Client: The target is Primosomal replication protein N from Gammaproteobacteria: MAENSSVLTGTLCTSPRKKISPAGIPHTYIVMDHRSQQVEAGFPREIYCRMTVVISGKENQITNNKLVKGSNIKASGYLVWHQGRNGSPKIVLHAHSIELMN

The starting antibody Fv, numbered sequentially along each chain, is: VH: QVQLQQPGAEVVKPGASVRLSCKASGYDIDDHFINWVKQRPGQGLEWIGNIYAELDVANHNEKFKSKATLTADTSSSTAYMQLSSLTSDDSAVYYCARHNNTQPKFDYWGQGTTLTVSS VL: DVQMTQSPASLSVSVGETVTITCRASENIRTFLAWYQQKQGKSPQLLVYAASSLAAGVPSRFSGSGSGTQYSLKINSLQSEDFGSYYCQHFFTSDYTFGSGTKLEIK

Predicted starting complex, target first:
Amino acid sequence: MAENSSVLTGTLCTSPRKKISPAGIPHTYIVMDHRSQQVEAGFPREIYCRMTVVISGKENQITNNKLVKGSNIKASGYLVWHQGRNGSPKIVLHAHSIELMN
Amino acid sequence: QVQLQQPGAEVVKPGASVRLSCKASGYDIDDHFINWVKQRPGQGLEWIGNIYAELDVANHNEKFKSKATLTADTSSSTAYMQLSSLTSDDSAVYYCARHNNTQPKFDYWGQGTTLTVSS
Amino acid sequence: DVQMTQSPASLSVSVGETVTITCRASENIRTFLAWYQQKQGKSPQLLVYAASSLAAGVPSRFSGSGSGTQYSLKINSLQSEDFGSYYCQHFFTSDYTFGSGTKLEIK
């Protein structure tokens, strides 16, 4: 079984952007900043990662409606390459769950 | 080569509005914030806000929320800041700067537009 | 919001001296801090990011340090091209405020 599973915690950089597809499926787009301290090869390193997260489907709407700039969240999902408007690829986290954190 | 190009100067009358531009080249603006910074003569740097072009989502320093409107046109790789109800306090140099998307820094800056609000 | 207190506001120094500029944050910003140099009439340029990482092309006489709420930029053996203004900036929250600046003048 192929696996693509990612978990990232972070803080929303902006308010969410919401869109509804022609099929009636809601999509919520957020941009979050992840900041953590990790150990790489025995040395501590401060890690920064900015990630676009998309949350799709009706079952996530209650949590999505609570999201604001500055919300701290835990996003769980899988990574997908997206083609940007100018053709440049980027990695987006497709979240199947979002947890608001204190 | 990353570049942010801004017009050198703008002269406007009090009470008017002006739209300042920041044309990006050498990278894809879709996945970066473009930031705007004000500097009055002899003064320090003041963060105004930013725009995430792909999502058309802007953030503001609360001080500038009613003064500045931030937009972007991804097809022309250009960010815009409109300043409204201009007064002499708005006379300043306005910079745009790219927020690097892998490290927390403003790594490239425009040359700045000198705005003069003169009756 | 994170407030950045930068000191000193100005310095008059001679070429060859060592200068230290400090920046204090109102809360722990966990090394999410950058330093910029602005020469007269020019746009700011990045010197240091992540508190201590030198940006590309920046001479090794510049160094950044600090953690928590206290950060410093040090310039060893000052050169004539180093005169200008210096600003810190935090990146801990999405309100990317600058310090008030330090003007470095030739004596």

Consultant: Every structure and binding outcome here is predicted, and none is measured.

Client: With H: and L: marking the antibody's heavy and light chains, and target residues unprefixed, what do H:L55F, H:P104M and L:F92L do?

Consultant: The calculation sees essentially no difference, so the starting design remains the incumbent. In CDR-H2, H:Phe55 keeps leucine's contact with Tyr29 and adds Arg17, Val31 and Thr52. H:Met104 meets Tyr48 as proline does. Position L:92 still bonds to Arg35 through its backbone, which may explain why a different side chain is tolerated.

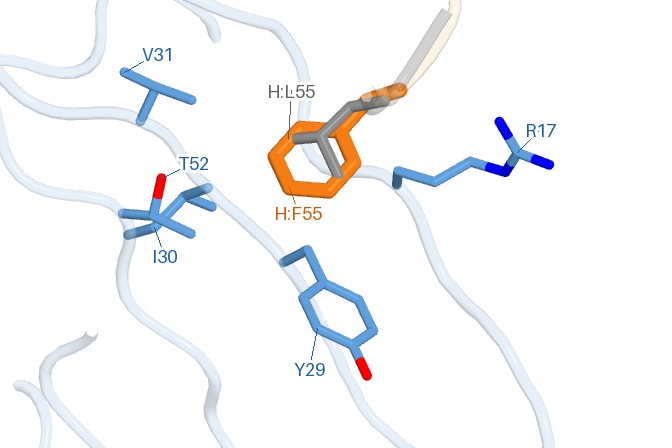
H:L55F near Arg17, Tyr29, Val31 and Thr52, with the old side chain gray, the new one orange and target residues blue. Only one of the repeated predictions is pictured each time, with dashes for its possible hydrogen bonds; some don't hold up in repeat predictions, and the text doesn't count them.

Client: What about H:V57H with L:T31R?

Consultant: That candidate is expected to hurt and is set aside. H:His57 retains valine's contact with Thr14 and adds a hydrogen bond to the Ser15 backbone. L:Thr31 only grazes Glu46, and arginine finds no lasting partner. These contacts don't explain the decline.

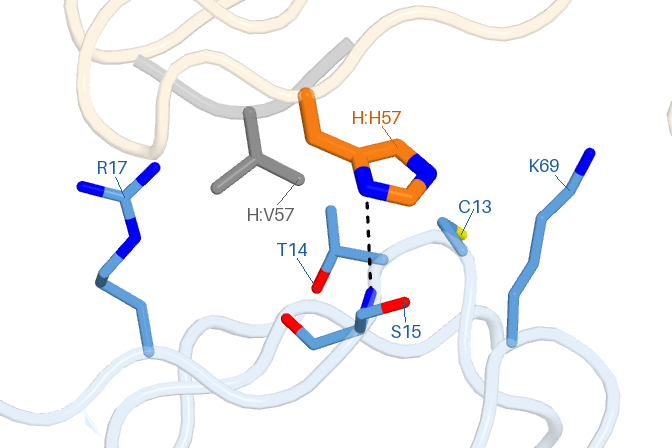
H:V57H beside Thr14 and Ser15.

Client: And H:L55E, H:T102W and L:R30Y?

Consultant: They are strongly disfavored, with no reliable binding arrangement predicted. The swaps put a charge where H:Leu55 meets Tyr29, add bulk near Tyr48, and remove the salt bridge from L:Arg30 to Glu46. Any could contribute.

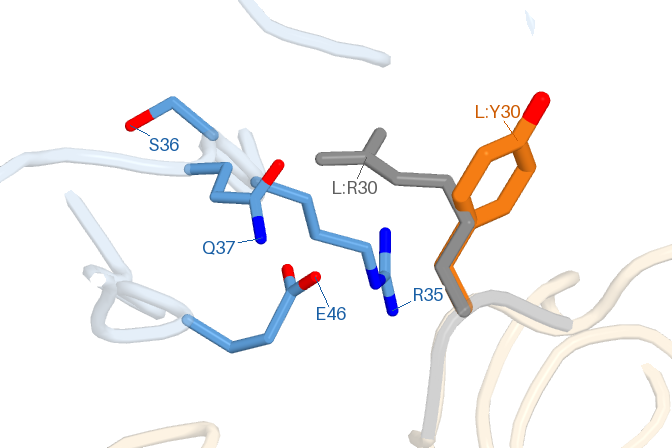
L:R30Y overlaid on the incumbent's pose, near Arg35 and Glu46.

Client: How do H:N59D and L:F91E fare?

Consultant: The modelled interface improves, making this the incumbent. H:Asn59 hydrogen-bonds to the Cys13 backbone, whereas aspartate bonds to both backbone and side chain of Ser15, staying against Thr14 and Lys69. L:Glu91 keeps the backbone bond to Arg35, and H:Asp56 gains a salt bridge with Arg17. Added negative charge plausibly suits this basic surface, though neither swap can be credited alone.

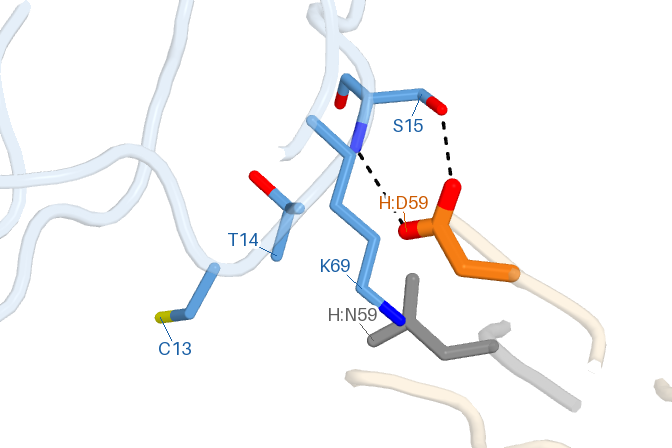
H:N59D among Cys13, Thr14, Ser15 and Lys69.

Client: What happens with H:D56K and L:T31I?

Consultant: The prediction hardly moves, and the incumbent stays. Lysine gives up aspartate's bonds to Arg17, while L:Ile31 in CDR-L1 settles more closely against Glu46. Either the effects offset each other or that salt bridge matters little.

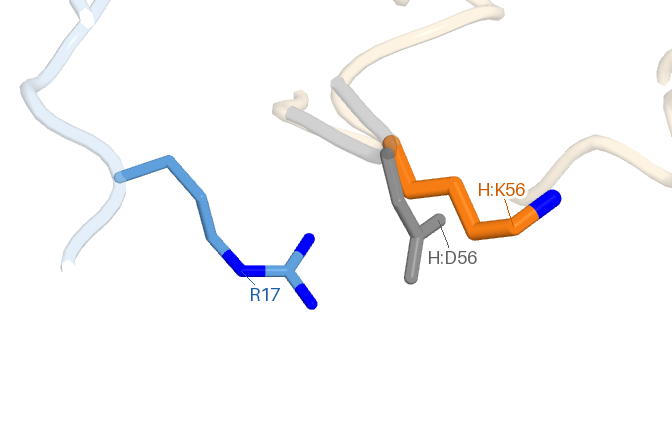
H:D56K next to Arg17.

Client: Take H:E54D, H:H99Y and H:K105R.

Consultant: This combination is expected to help, and all three carry forward. The shorter H:Asp54 keeps the Lys90 salt bridge but loses a backbone bond to Arg85. In CDR-H3, histidine's hydrogen bond to Arg50 gives way to tyrosine lying against Arg50 and bonding to Arg35. Aromatic rings suit arginine's flat, charged group, which may contribute. Position H:105 has no persistent target contact before or after, and the gain comes despite L:Arg30 losing its bridge to Glu46.

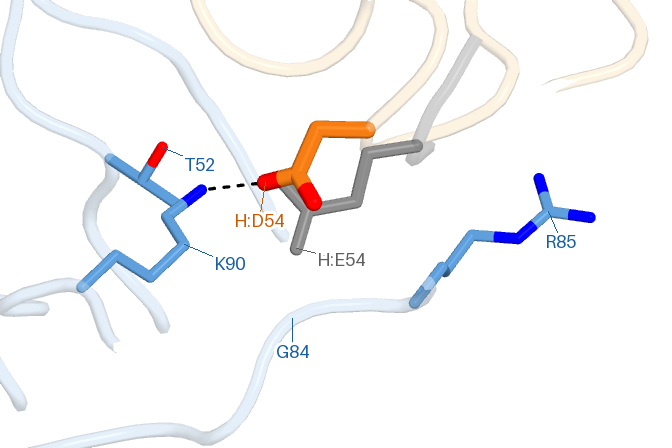
H:E54D near Arg85 and Lys90.

Client: What of H:D59Y plus L:F92W?

Consultant: The modelled interface deteriorates sharply, leaving no trustworthy pose, so the incumbent stands. Tyrosine replaces the compact acid that bonds to Ser15, and tryptophan enlarges a CDR-L3 residue that only brushes Arg35. Lost bonds or crowding could be responsible.

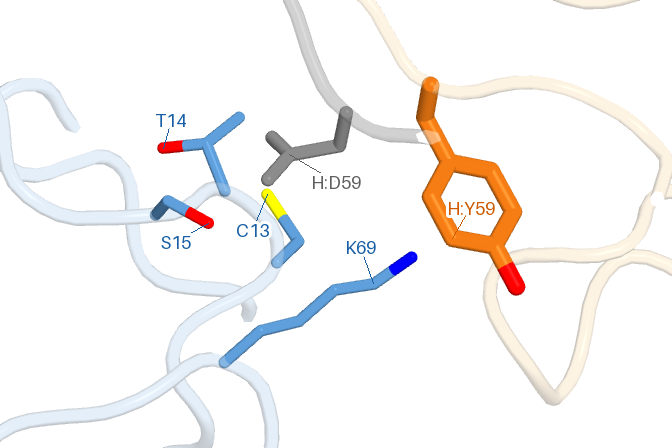
H:D59Y by Thr14, Ser15 and Lys69.

Client: And H:D28P with H:P104F?

Consultant: The calculation favors this candidate, which becomes the incumbent. H:Pro104 touches Arg35 and Tyr48, while phenylalanine spreads across Tyr48, Cys49 and Arg50 on a target strand. In CDR-H1, H:Pro28 trades aspartate's hydrogen bonds to Asn86 and Ser88 for contact with Gly87, and H:Asp31 now bonds to Ser88. H:Tyr99 loses its Arg35 bond. Broader aromatic contact, a reseated loop, or both may explain the gain.

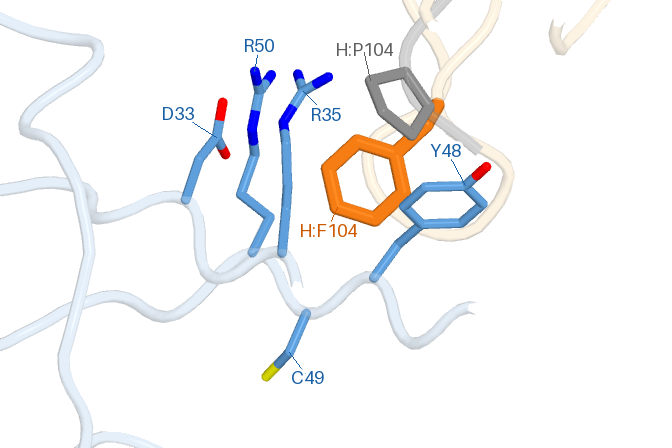
H:P104F alongside Tyr48, Cys49 and Arg50.

Client: How about H:Y99L, H:F104G and L:R30S?

Consultant: They are expected to hurt badly and are dropped. H:Leu99 still touches Arg50, but H:Gly104 offers only a backbone bond to Arg35 in place of the ring's broad contact. L:Ser30 loses arginine's faint contacts around Ser36, and H:Asp31 lets go of Ser88. Stripping aromatic surface from CDR-H3 is a plausible cause.

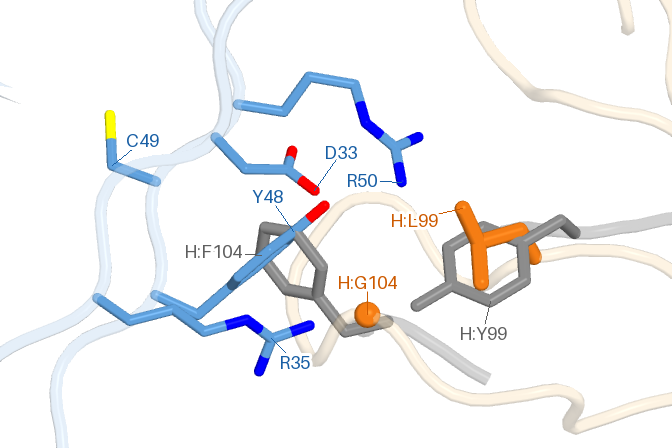
H:F104G and H:Y99L near Arg35, Tyr48 and Arg50.

Client: What do H:Y52R and L:S94G give?

Consultant: A heavily disfavored candidate that the prediction cannot place with confidence. H:Tyr52 rests against Val31 and hydrogen-bonds to Lys90, so arginine may bring like charges together. L:Ser94 touches Cys13 and bonds to Lys69 through its backbone, and glycine could loosen that loop.

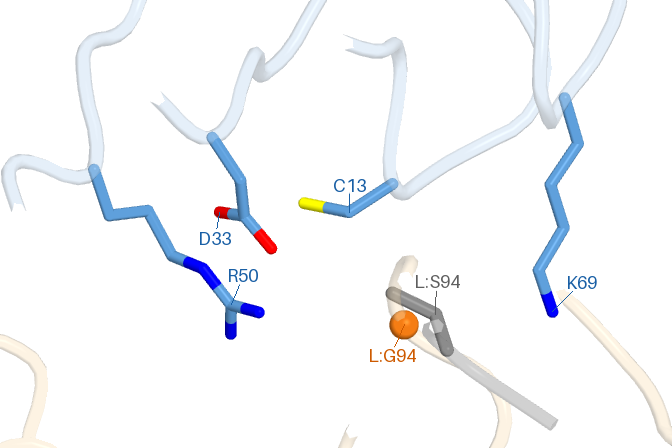
L:S94G near Cys13 and Lys69.

Client: Consider H:D31N and L:F32D.

Consultant: Here the modelled interface deteriorates greatly. H:Asn31 bonds to Lys90 instead of Ser88. L:Asp32 forms a salt bridge with Arg35 but surrenders phenylalanine's contact with Tyr48. A new charge pair evidently doesn't make up for the combined losses.

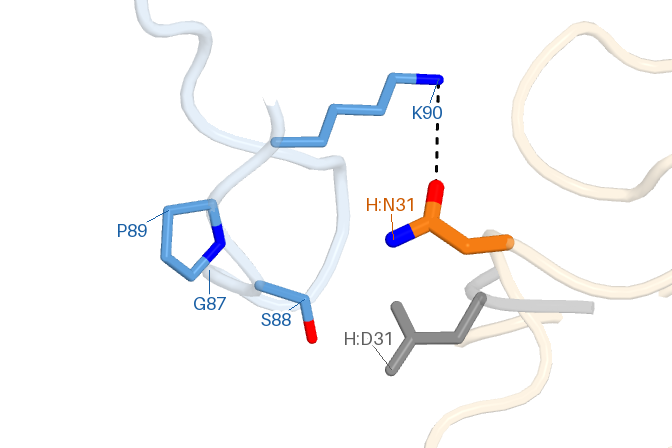
H:D31N beside Ser88 and Lys90.

Client: And H:Y52K with L:F32Y?

Consultant: The calculation strongly disfavors them and finds no dependable pose. Lysine removes the ring at Val31 and may repel Lys90. Tyrosine adds just a hydroxyl to the ring against Arg35 and Tyr48, but its effect can't be separated out.

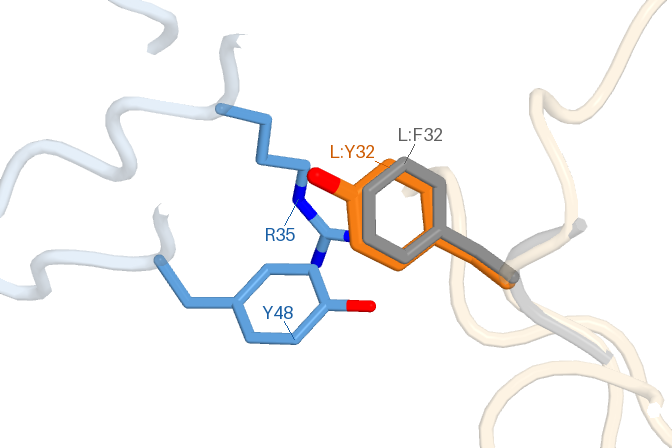
L:F32Y overlaid on the incumbent's pose, by Arg35 and Tyr48.

Client: Suppose L:F32Y comes with H:L55R instead?

Consultant: That is also expected to hurt severely, and the placement is again uncertain. H:Leu55 lies against Tyr29 with its backbone bonded to Arg17, so arginine adds positive charge to an already basic area. The shared L:F32Y swap remains a suspect too.

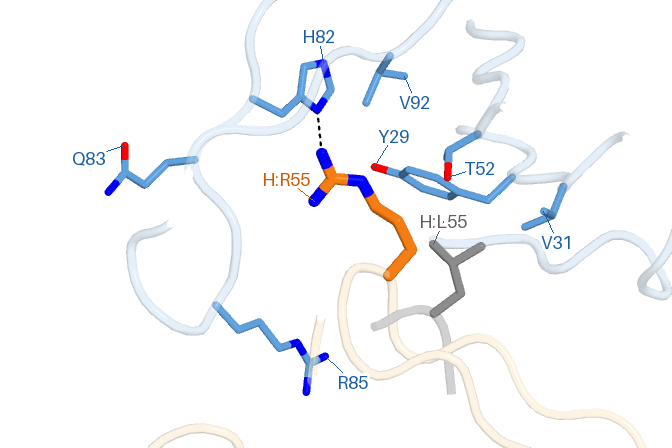
H:L55R near Tyr29, Val31 and Arg85.

Client: What about H:F33E and L:S94Y?

Consultant: The modelled interface deteriorates drastically, with no convincing arrangement. Glutamate might seem a match for Arg50, but it removes the CDR-H1 ring spanning Thr14 and Arg50. Tyrosine may also be too large for serine's spot by Cys13.

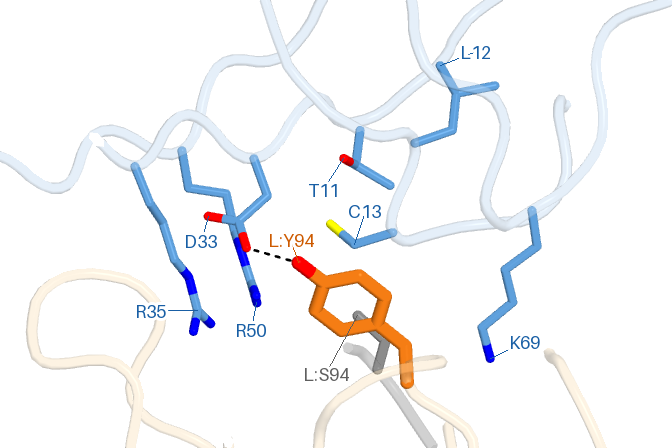
L:S94Y among Cys13, Arg50 and Lys69.

Client: And H:D54E, H:D59N and H:Y99F?

Consultant: These conservative swaps are strongly disfavored. H:Glu54 touches Gly84 and Lys90 and bonds to the Arg85 backbone, but lacks the salt bridge. H:Asn59 keeps the Ser15 backbone bond while losing the side-chain bond and Thr14. H:Phe99 still meets Arg50. Both reversions remove aspartates introduced in favored candidates, suggesting that precise polar geometry matters, though the lost hydroxyl could also count.

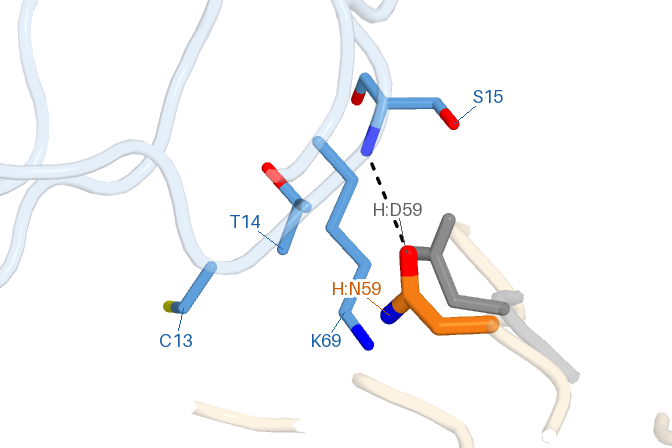
H:D59N beside Thr14, Ser15 and Lys69.

Client: How do H:F33L and H:F104L compare?

Consultant: They are expected to hurt a great deal, and no credible pose emerges. Both phenylalanines contact Arg50 in the incumbent. Leucine stays hydrophobic but lacks a flat face, so aromatic shape may matter at one or both sites.

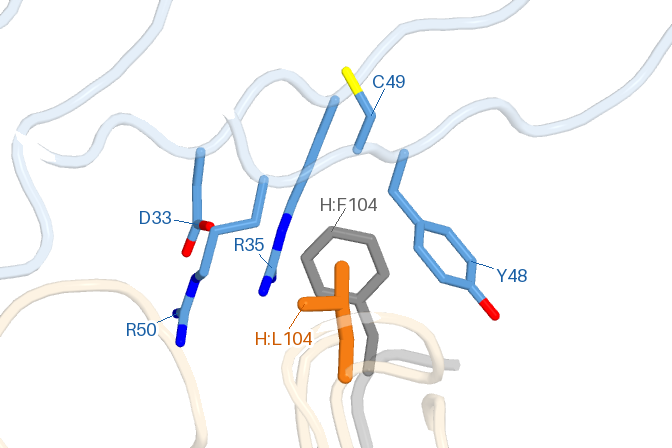
H:F104L near Tyr48, Cys49 and Arg50.

Client: What of H:Y52R together with H:L55R?

Consultant: The pair is strongly disfavored and cannot be positioned reliably. It replaces the contacts at Val31 and Tyr29 with positive charges near Lys90 and Arg17. Repulsion is plausible, as is simple loss of fit.

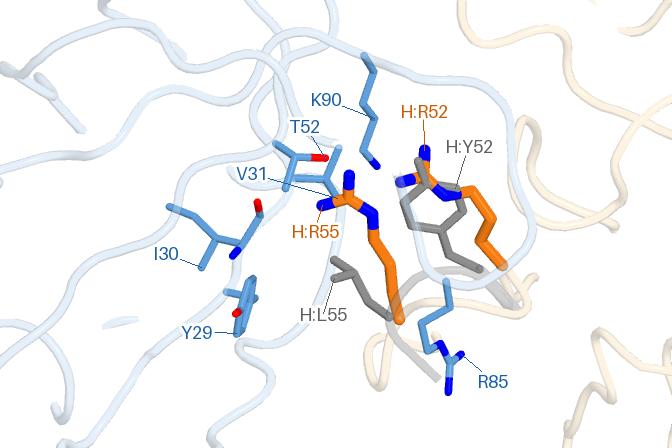
H:L55R and H:Y52R overlaid on the incumbent's pose, near Tyr29, Val31 and Lys90.

Client: And H:Y52I with H:Y99P?

Consultant: The modelled interface deteriorates severely, with no well-defined pose. Isoleucine cannot make tyrosine's hydrogen bond to Lys90, while proline removes the ring at Arg50 and may distort CDR-H3. Neither adds charge, so repulsion isn't the only way to lose this interface.

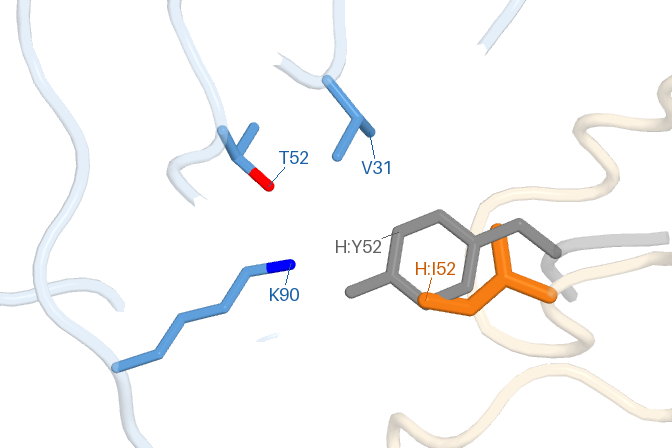
H:Y52I overlaid on the incumbent's pose, by Val31, Thr52 and Lys90.

Client: Which design comes out best?

Consultant: The incumbent carrying H:D28P, H:E54D, H:N59D, H:H99Y, H:P104F, H:K105R and L:F91E. It is strongly favored over the start, with a confidently predicted interface. Its sequence is: VH: QVQLQQPGAEVVKPGASVRLSCKASGYPIDDHFINWVKQRPGQGLEWIGNIYADLDVADHNEKFKSKATLTADTSSSTAYMQLSSLTSDDSAVYYCARYNNTQFRFDYWGQGTTLTVSS VL: DVQMTQSPASLSVSVGETVTITCRASENIRTFLAWYQQKQGKSPQLLVYAASSLAAGVPSRFSGSGSGTQYSLKINSLQSEDFGSYYCQHEFTSDYTFGSGTKLEIK

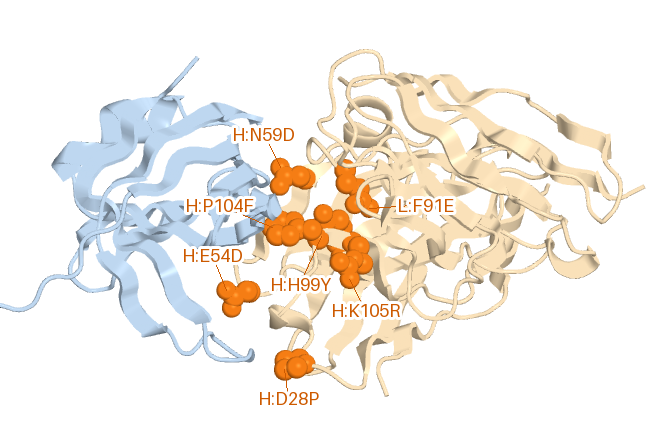
The final complex, with the target pale blue, the binder pale orange and side chains that differ from the start as orange spheres.

Client: So what does this target want from a binder?

Consultant: The predictions favor aromatic rings against its strands: H:Phe33, H:Tyr99 and H:Phe104 around Arg50, L:Phe32 at Arg35 and Tyr48, and H:Tyr52 between Val31 and Lys90. They favor short acids at the polar sites, with H:Asp54 at Lys90, H:Asp59 at Ser15 and H:Asp31 at Ser88. Position H:55 suits a hydrophobic residue against Tyr29, and L:94 does best as the original small serine.

They disfavor candidates that strip those rings, put positive charge at H:52 or charge of either sign at H:55, or add bulk at H:59 or L:94. Because the swaps always come in groups, each single-position preference remains an inference.